# Replacements at the interface of a minibinder and a UPF0225 protein

## The sequences and the site

The target was the UPF0225 protein SAMN02745752_01786 from Gammaproteobacteria: MNHQPIPCPCGSGKNLANCCQPLHQGEAARTPEQLMRSRYSAYVLQLADYLLDTWHPETRPKGMNFIDNPDWQKLEVLSSGQQGTRGQVHFKAWYTTPKGLRCLEEKSGFIKQKGRWYYHSGLILEP

The starting design was a helical minibinder of 79 residues: NGDDEEEERKLRRLVRRGMRIVRRLLRRYGVKDPELRERVEEIMEEAFLRAHREQGVSNLSQLKVIADIHVPRVIKALQ

Backbone model:
């Protein structure tokens, strides 16, 4: 039962245990994209502490729950990069609504501090 | 104090931006009745404030997802 491999929700093609789970368990993300994928997986798996711990303090919410968490269907990373301590990931995340499949498209910004990447903020792109 | 006032201003700006998304969805779903539109907007504004207060919702991406899910539900409930 519990030993079936679980595909990583981030869509990398790897098992969760060999993709995002080590980051959820404390390993530092090496790149903004790796962090972003791990945070997407954390939304799917409802890992509130991980999301708060990887949020930059300047923008971190005081708390969170998942009452309005959608049924996430797919993550598509369009591009990513970093320059020094700043990073960006451009992605689409798909979810179901009463009116069918809808998409969040965002350019997310990341900051590296003391050897660790943090999510800072994002700019949504509206269709 | 000043920190509380700045936080309140940030929240008002965030909610204002979220309400633009709500109004766009109302147009998308063909809601033309001004009274229905106003009631949906009131309900959604309170939902955004409640989500911030109770769930820690703090950015527009989160409000977009909430609106996408709940605007059609609110429209249906009022009809």
């Amino acid at each position: 039962m519990n030993h079936q491999p679980i595909p990583c929700p981030c869509g990398s093609g790897k098992n969760l245990a060999n993709c995002c789970q080590p980051l959820h368990q404390g390993e530092a993300a090496r790149t903004p994209e790796q962090l972003m994928r791990s945070r997407y997986s954390a939304y799917v798996l409802q890992l509130a502490d991980y999301l708060l711990d990887t949020w930059h303090p300047e923008t971190r919410p005081k708390g969170m729950n998942f009452i309005d968490n959608p049924d996430w269907q797919k993550l598509e990373v369009l591009s990513s990069g970093q320059q020094g301590t700043r990073g960006q990931v451009h992605f689409k995340a798909w979810y179901t609504t009463p009116k069918g499949l809808r998409c969040l498209e965002e350019k997310s910004g990341f900051i590296k501090q003391k050897g660790r990447w943090y999510y800072h903020s994002g700019l949504i792109l509206e269709p | 104090n000043g920190d509380d006032e700045e936080e309140e201003r940030k929240l008002r700006r965030l909610v204002r931006r979220g309400m633009r998304i709500v109004r766009r969805l109302l147009r998308r779903y063909g809601v033309k009745d001004p009274e229905l539109r106003e009631r949906v907007e009131e309900i959604m504004e309170e939902a955004f404030l409640r989500a911030h207060r109770e769930q820690g919702v703090s950015n527009l991406s989160q409000l977009k997802v909430i609106a996408d899910i709940h605007v059609p539900r609110v429209i249906k409930a009022l009809q």

The site combined strand residues of the target, including Y95, R102, L104, E106 and I124, with loops carrying N65, D68, P70, P98 and K99. It thus offered nonpolar surfaces interspersed with charged and polar groups. The binder's third helix lay across this site, with additional contacts from helices 1 and 2. Both chains had an aspartate at position 68. All structures and binding outcomes described here were predicted by a model, and none is an experimental observation.

## The target's strands and the loop at K99

Round 1 made the replacement Y29F in binder helix 1, where the tyrosine rested against target K99. By the model, the variant was much less likely to bind than the starting design. The phenylalanine still lay against K99, so the contacts did not explain why removing the hydroxyl group cost so much.

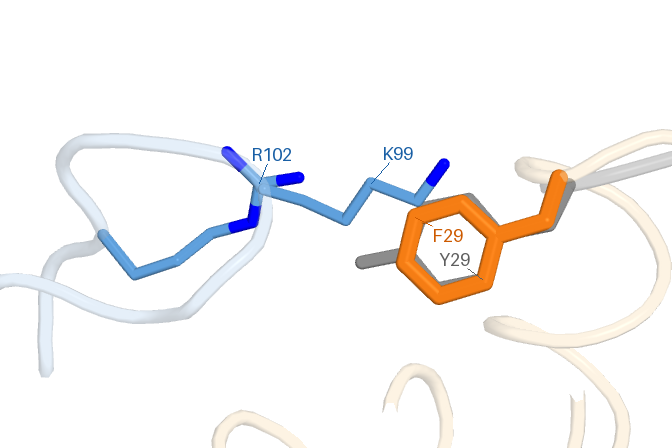
Binder Y29F beside target K99 and R102, with the old side chain in gray, the new one in orange and the target's residues in blue. Here and below, any dashes link polar atoms that lie close in one sampled model; only those that persist from model to model count as bonds in the text.

Round 2 combined G56V+S61Y. Binder G56, in a loop, grazed target P61 and G63, while S61 in helix 3 sat against target L104 and hydrogen-bonded to E106. The predicted likelihood of binding fell sharply. V56 only brushed G63. Y61 reached target Y43 with a hydrogen bond and touched L104 and I124, but the bond to E106 was gone. Binder K64 traded its contact with I124 for a hydrogen bond to target Y95, and binder Q55 lost its bond to target D68. The larger ring may have disturbed its neighbors, although a valine could also have strained the loop.

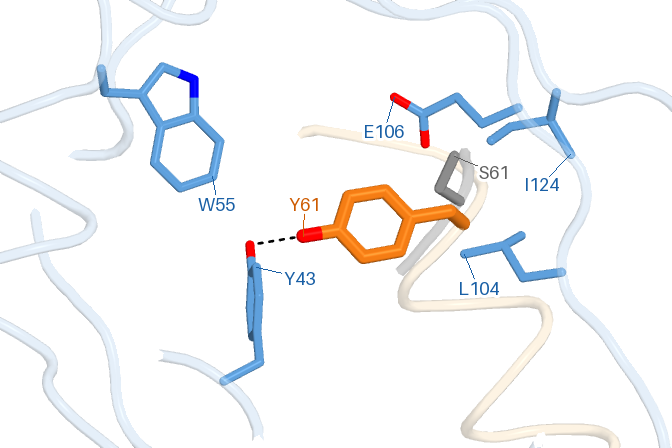
Binder S61Y among target Y43, W55, L104, E106 and I124.

Round 3 tested D68M in binder helix 3. This aspartate lay against target Y95 and R102, forming a hydrogen bond with the first and a salt bridge with the second. The model judged the variant far less likely to bind and could not place it reliably on the target. Methionine has no negative charge and is a poor hydrogen-bond partner, so it probably could not stand in for either polar interaction.

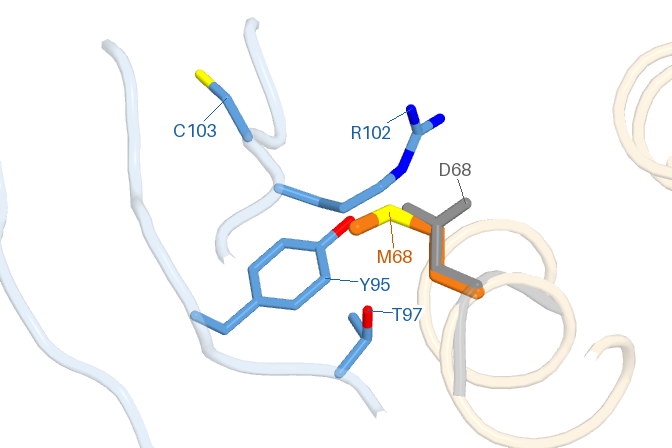
Binder D68M, overlaid on the earlier design's pose, with target Y95, T97, R102 and C103.

In round 4, the starting design received E7R+L60F. Binder E7 in helix 1 had no consistent contact with the target, whereas L60 in helix 3 leaned on target I124. Binding became much less likely in the model. Neither new residue held a steady contact, and the binder shifted: its S61 lost the bond to E106, and its K64 left L104 and I124. In the new position, binder R17 formed a salt bridge with target E126, and binder E54 and Q55 gained hydrogen bonds to target N65. A poor fit of the ring beside I124 was the likelier cause, though the two replacements were not separated.

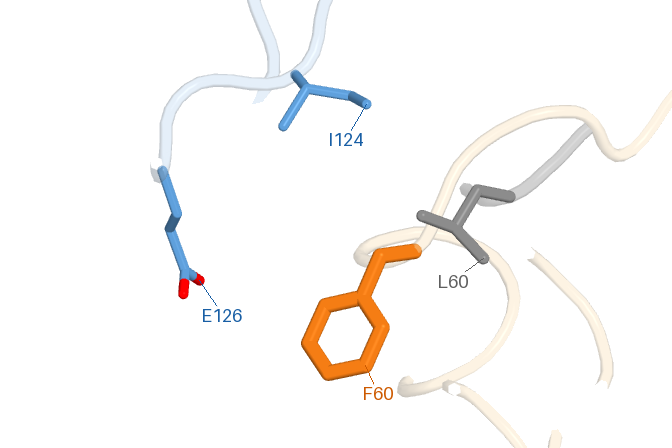
Binder L60F near target I124 and E126.

## Helix 3 and its flanking contacts

Round 5 paired S61W+H70Y, both in binder helix 3. S61 touched target L104 and bonded to E106, and H70 hydrogen-bonded to target D68. This pair left the design far less likely to bind, according to the model, and no dependable arrangement of the complex emerged. As in round 2, a bulky ring had replaced the small serine, which suggested limited room there, but a second replacement clouded the result each time.

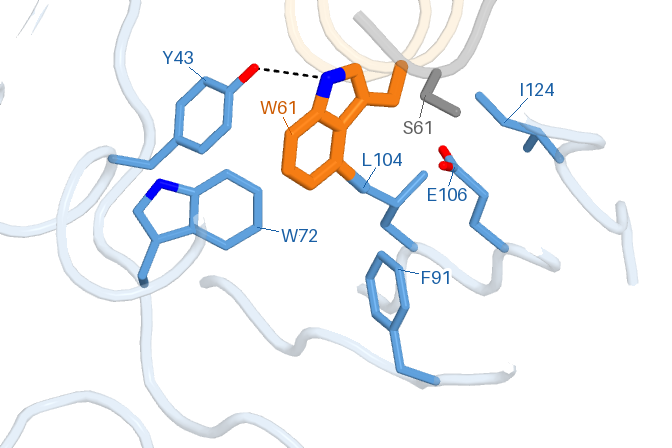
Binder S61W with target Y43, W72, F91, L104, E106 and I124.

Round 6 introduced N59I+R73F. The binder's loop residue N59 made only glancing contact with target W55 and Y119, and R73 in helix 3 rested on target P98. The model rated binding much less likely, and the binder's position was uncertain. A branched, nonpolar residue may have suited the loop poorly, or a rigid ring may have fitted badly at P98. The result could not distinguish these possibilities.

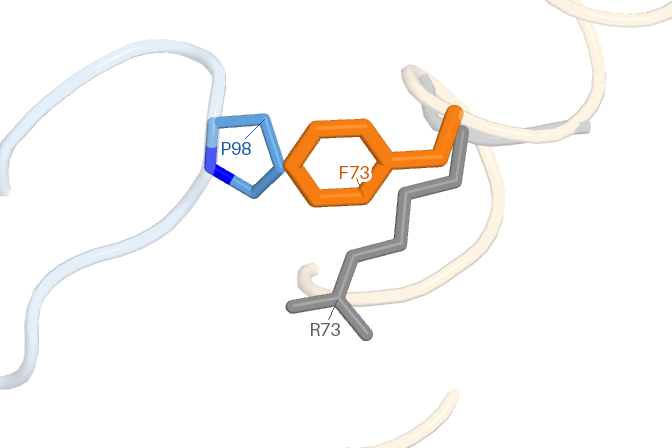
Binder R73F, superimposed on the earlier design's pose, next to target P98.

Round 7 examined Q55N+V65Y. Q55 in binder helix 2 touched target N65 and hydrogen-bonded to target D68, while binder V65 nestled against target P70 and Y95. Compared with the starting design, the variant was predicted to be far less likely to bind. Its contacts could not be assigned with confidence. Tyrosine was plausibly too large for the space that valine filled, although shortening residue 55 may also have contributed.

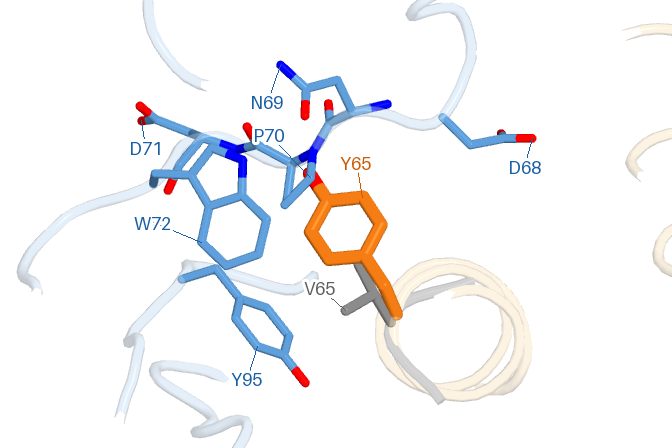
Binder V65Y, laid over the earlier design's pose, with target D68, N69, P70, D71, W72 and Y95.

Round 8 made the single replacement L25W in binder helix 1, where the leucine just reached target R102. The modelled chance of binding dropped steeply, and the complex had no well-defined pose. Because so little direct contact was at stake, the large indole more probably crowded nearby residues or upset the packing of the binder's own helices.

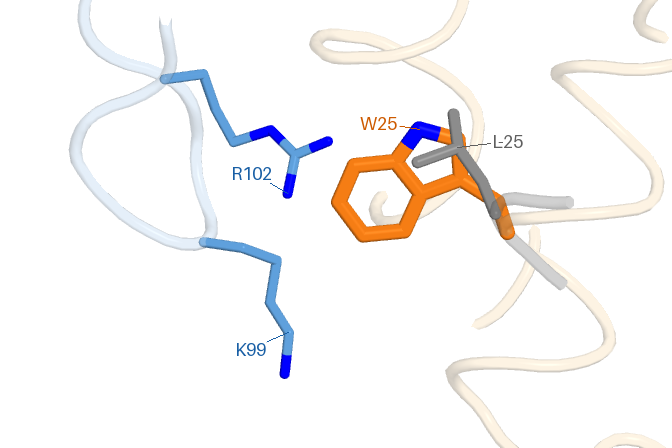
Binder L25W near target K99 and R102.

Round 9 shortened two binder side chains with L25V+V65A. L25 lay at the fringe of target R102, and V65 contacted target P70 and Y95. The model found this design much less likely to bind and gave it no trustworthy placement. Alanine may have left a gap against P70 and Y95, and valine, which favors helices less than leucine does, may have unsettled helix 1. Neither effect was isolated.

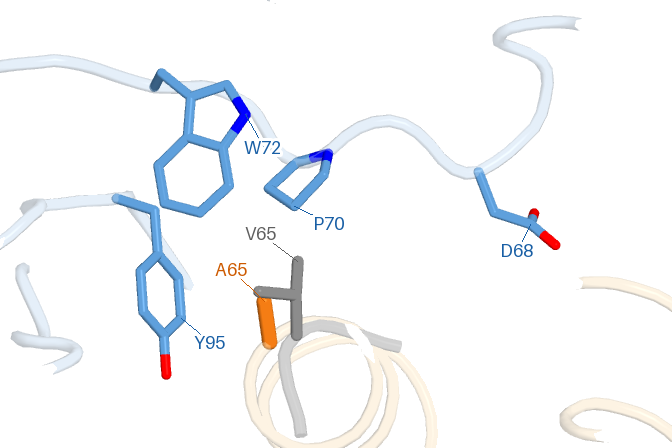
Binder V65A facing target D68, P70, W72 and Y95.

Round 10 applied L60Y alone, replacing the binder leucine that lay against target I124. The variant was less likely to bind, by the model, so the starting sequence remained the best design so far. Y60 found no stable partner, and the binder moved. Its S61 lost both L104 and E106, and its K64 lost L104, while V65 picked up L104 and E54 and Q55 gained hydrogen bonds to target N65. The resemblance to round 4 suggested that an aromatic ring could not reproduce the fit of leucine against I124.

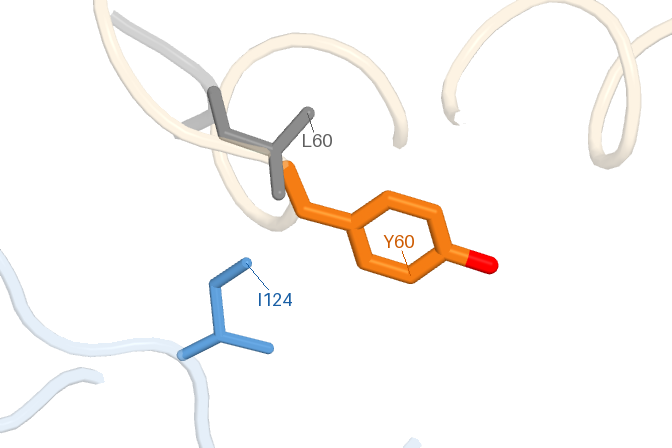
Binder L60Y beside target I124.

## Around target R102 and P98

Round 11 combined R28Y+D68I. R28 in binder helix 1 sat close to the similarly charged target R102, and binder D68 held its salt bridge to R102 and its hydrogen bond to target Y95. Binding was computed to be far less likely, with no reliable pose. Any relief from removing the positive charge was probably outweighed by losing the aspartate, a reading consistent with round 3.

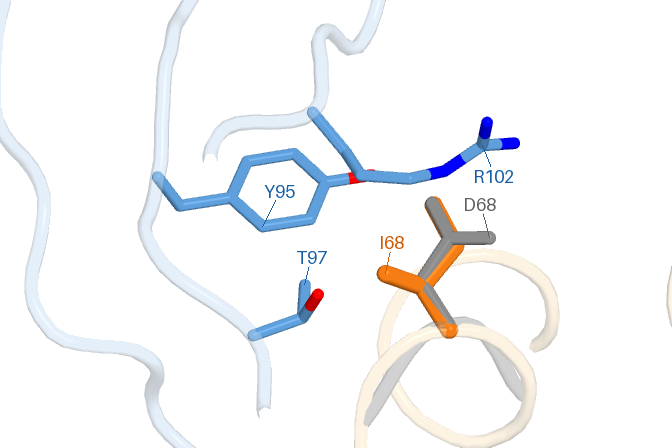
Binder D68I, overlaid on the earlier design's pose, with target Y95, T97 and R102.

Round 12 tested R28E+R73L. Binder R28 faced the positive charge of target R102, and binder R73 lay on target P98. The model found the variant more likely to bind, and it became the best design so far, with both replacements carried forward. E28 formed a salt bridge with R102, while L73 kept the contact with P98. Turning a repulsion into an attraction was the most plausible source of the gain, though this round alone could not divide the credit.

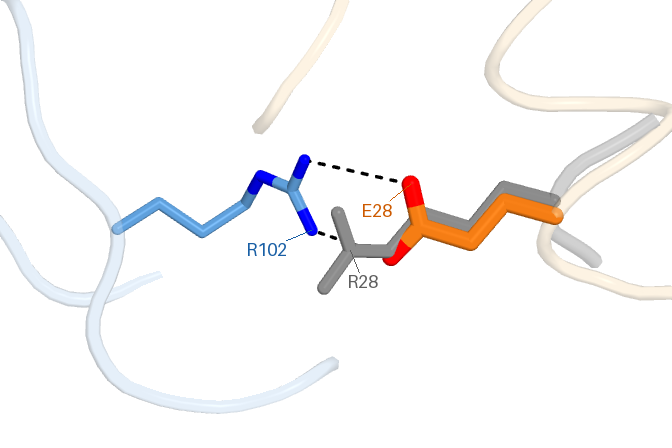
Binder R28E opposite target R102.

Round 13 made L73A in that new design, shortening the binder side chain that touched target P98. This made binding less likely in the model, and leucine was retained. A73 had no lasting contact with the target, and binder R24 came near the like charge of R102. Position 73 apparently needed enough length to reach the proline ring, which leucine and the nonpolar stem of arginine could both supply.

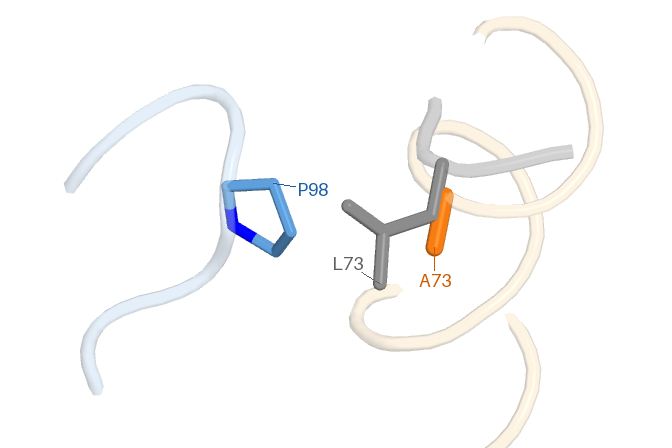
Binder L73A next to target P98.

Round 14 introduced E28R, restoring the original binder residue in place of the glutamate paired with target R102, while keeping L73. Relative to the best design so far, the variant was much less likely to bind by the model's estimate, and E28 stayed. No convincing pose was found. This comparison isolated position 28, supporting the inference that charge pairing with R102 drove the gain in round 12. It gave no sign that R73L helped by itself.

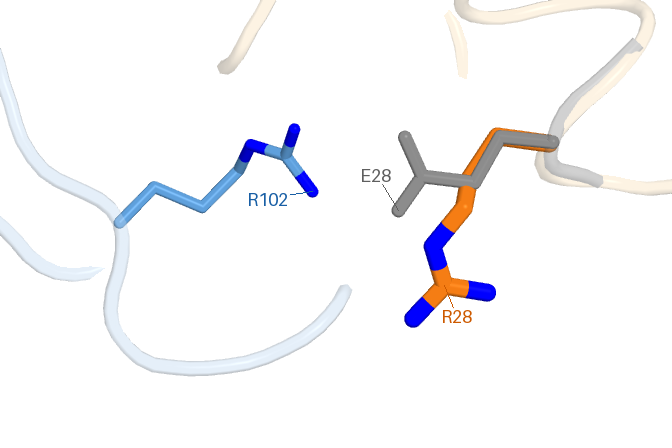
Binder E28R, superimposed on the earlier design's pose, with target R102.

## The target's N65 loop and C-terminal region

Round 15 made Q55S in binder helix 2, where glutamine lay against target N65 and hydrogen-bonded to target D68. The resulting design was predicted to be more likely to bind, and S55 joined E28 and L73 in the best design so far. The serine hydrogen-bonded to N65, and a backbone hydrogen bond between binder E54 and N65, also seen in the starting design, returned. Binder H70 lost its bond to target D68, and binder R24 approached the positive R102. The short side chain may have let helix 2 settle against N65 well enough to offset those costs.

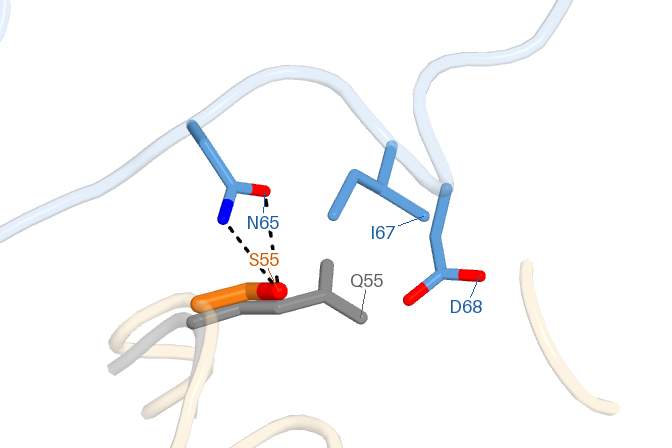
Binder Q55S with target N65, I67 and D68.

Round 16 paired I21K+K64Q. I21 in binder helix 1 touched target E126, and K64 in helix 3 stretched across target L104 and I124, near the like charge of R102. By the model, the variant was far less likely to bind, and neither replacement was kept. Its placement was unresolved, even though both changes looked favorable on charge alone. Glutamine may have covered the nonpolar patch less well than the long stem of lysine, or K21 may have disrupted packing around helix 1.

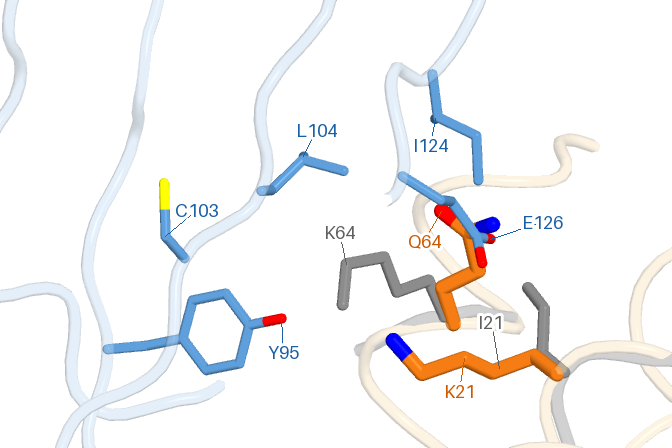
Binder I21K+K64Q, laid over the earlier design's pose, with target Y95, C103, L104, I124 and E126.

## The interface as a whole

The best design overall carried R28E+Q55S+R73L: NGDDEEEERKLRRLVRRGMRIVRRLLREYGVKDPELRERVEEIMEEAFLRAHRESGVSNLSQLKVIADIHVPLVIKALQ

It was more likely to bind than the starting design, by the model, and its interface was predicted with confidence.

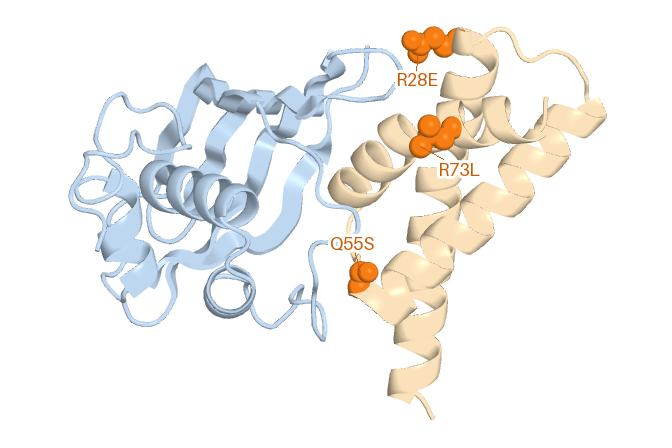
The whole final complex, with the target in pale blue, the binder in pale orange and the side chains that differ from the start as orange spheres.

The predictions favored a binder that met target R102 with acidic side chains at positions 28 and 68, the latter also hydrogen-bonding to target Y95. Along helix 3, they favored moderately sized aliphatic residues: L60 on target I124, V65 on P70 and Y95, and L73 on P98. Small polar residues suited the other contacts, with binder S55 bonding to target N65 and S61 to E106. Tyrosine was preferred to phenylalanine at binder position 29, beside target K99, and the best design kept I21 against target E126 and K64 across L104 and I124. The evidence for positions 21, 61, 64 and 65 came only from paired replacements and was therefore less certain.

The predictions disfavored a positive charge at binder position 28, a nonpolar residue at 68, a side chain too short to reach the target at 73, and aromatic rings at 25 and 60, and probably at 61 and 65 as well.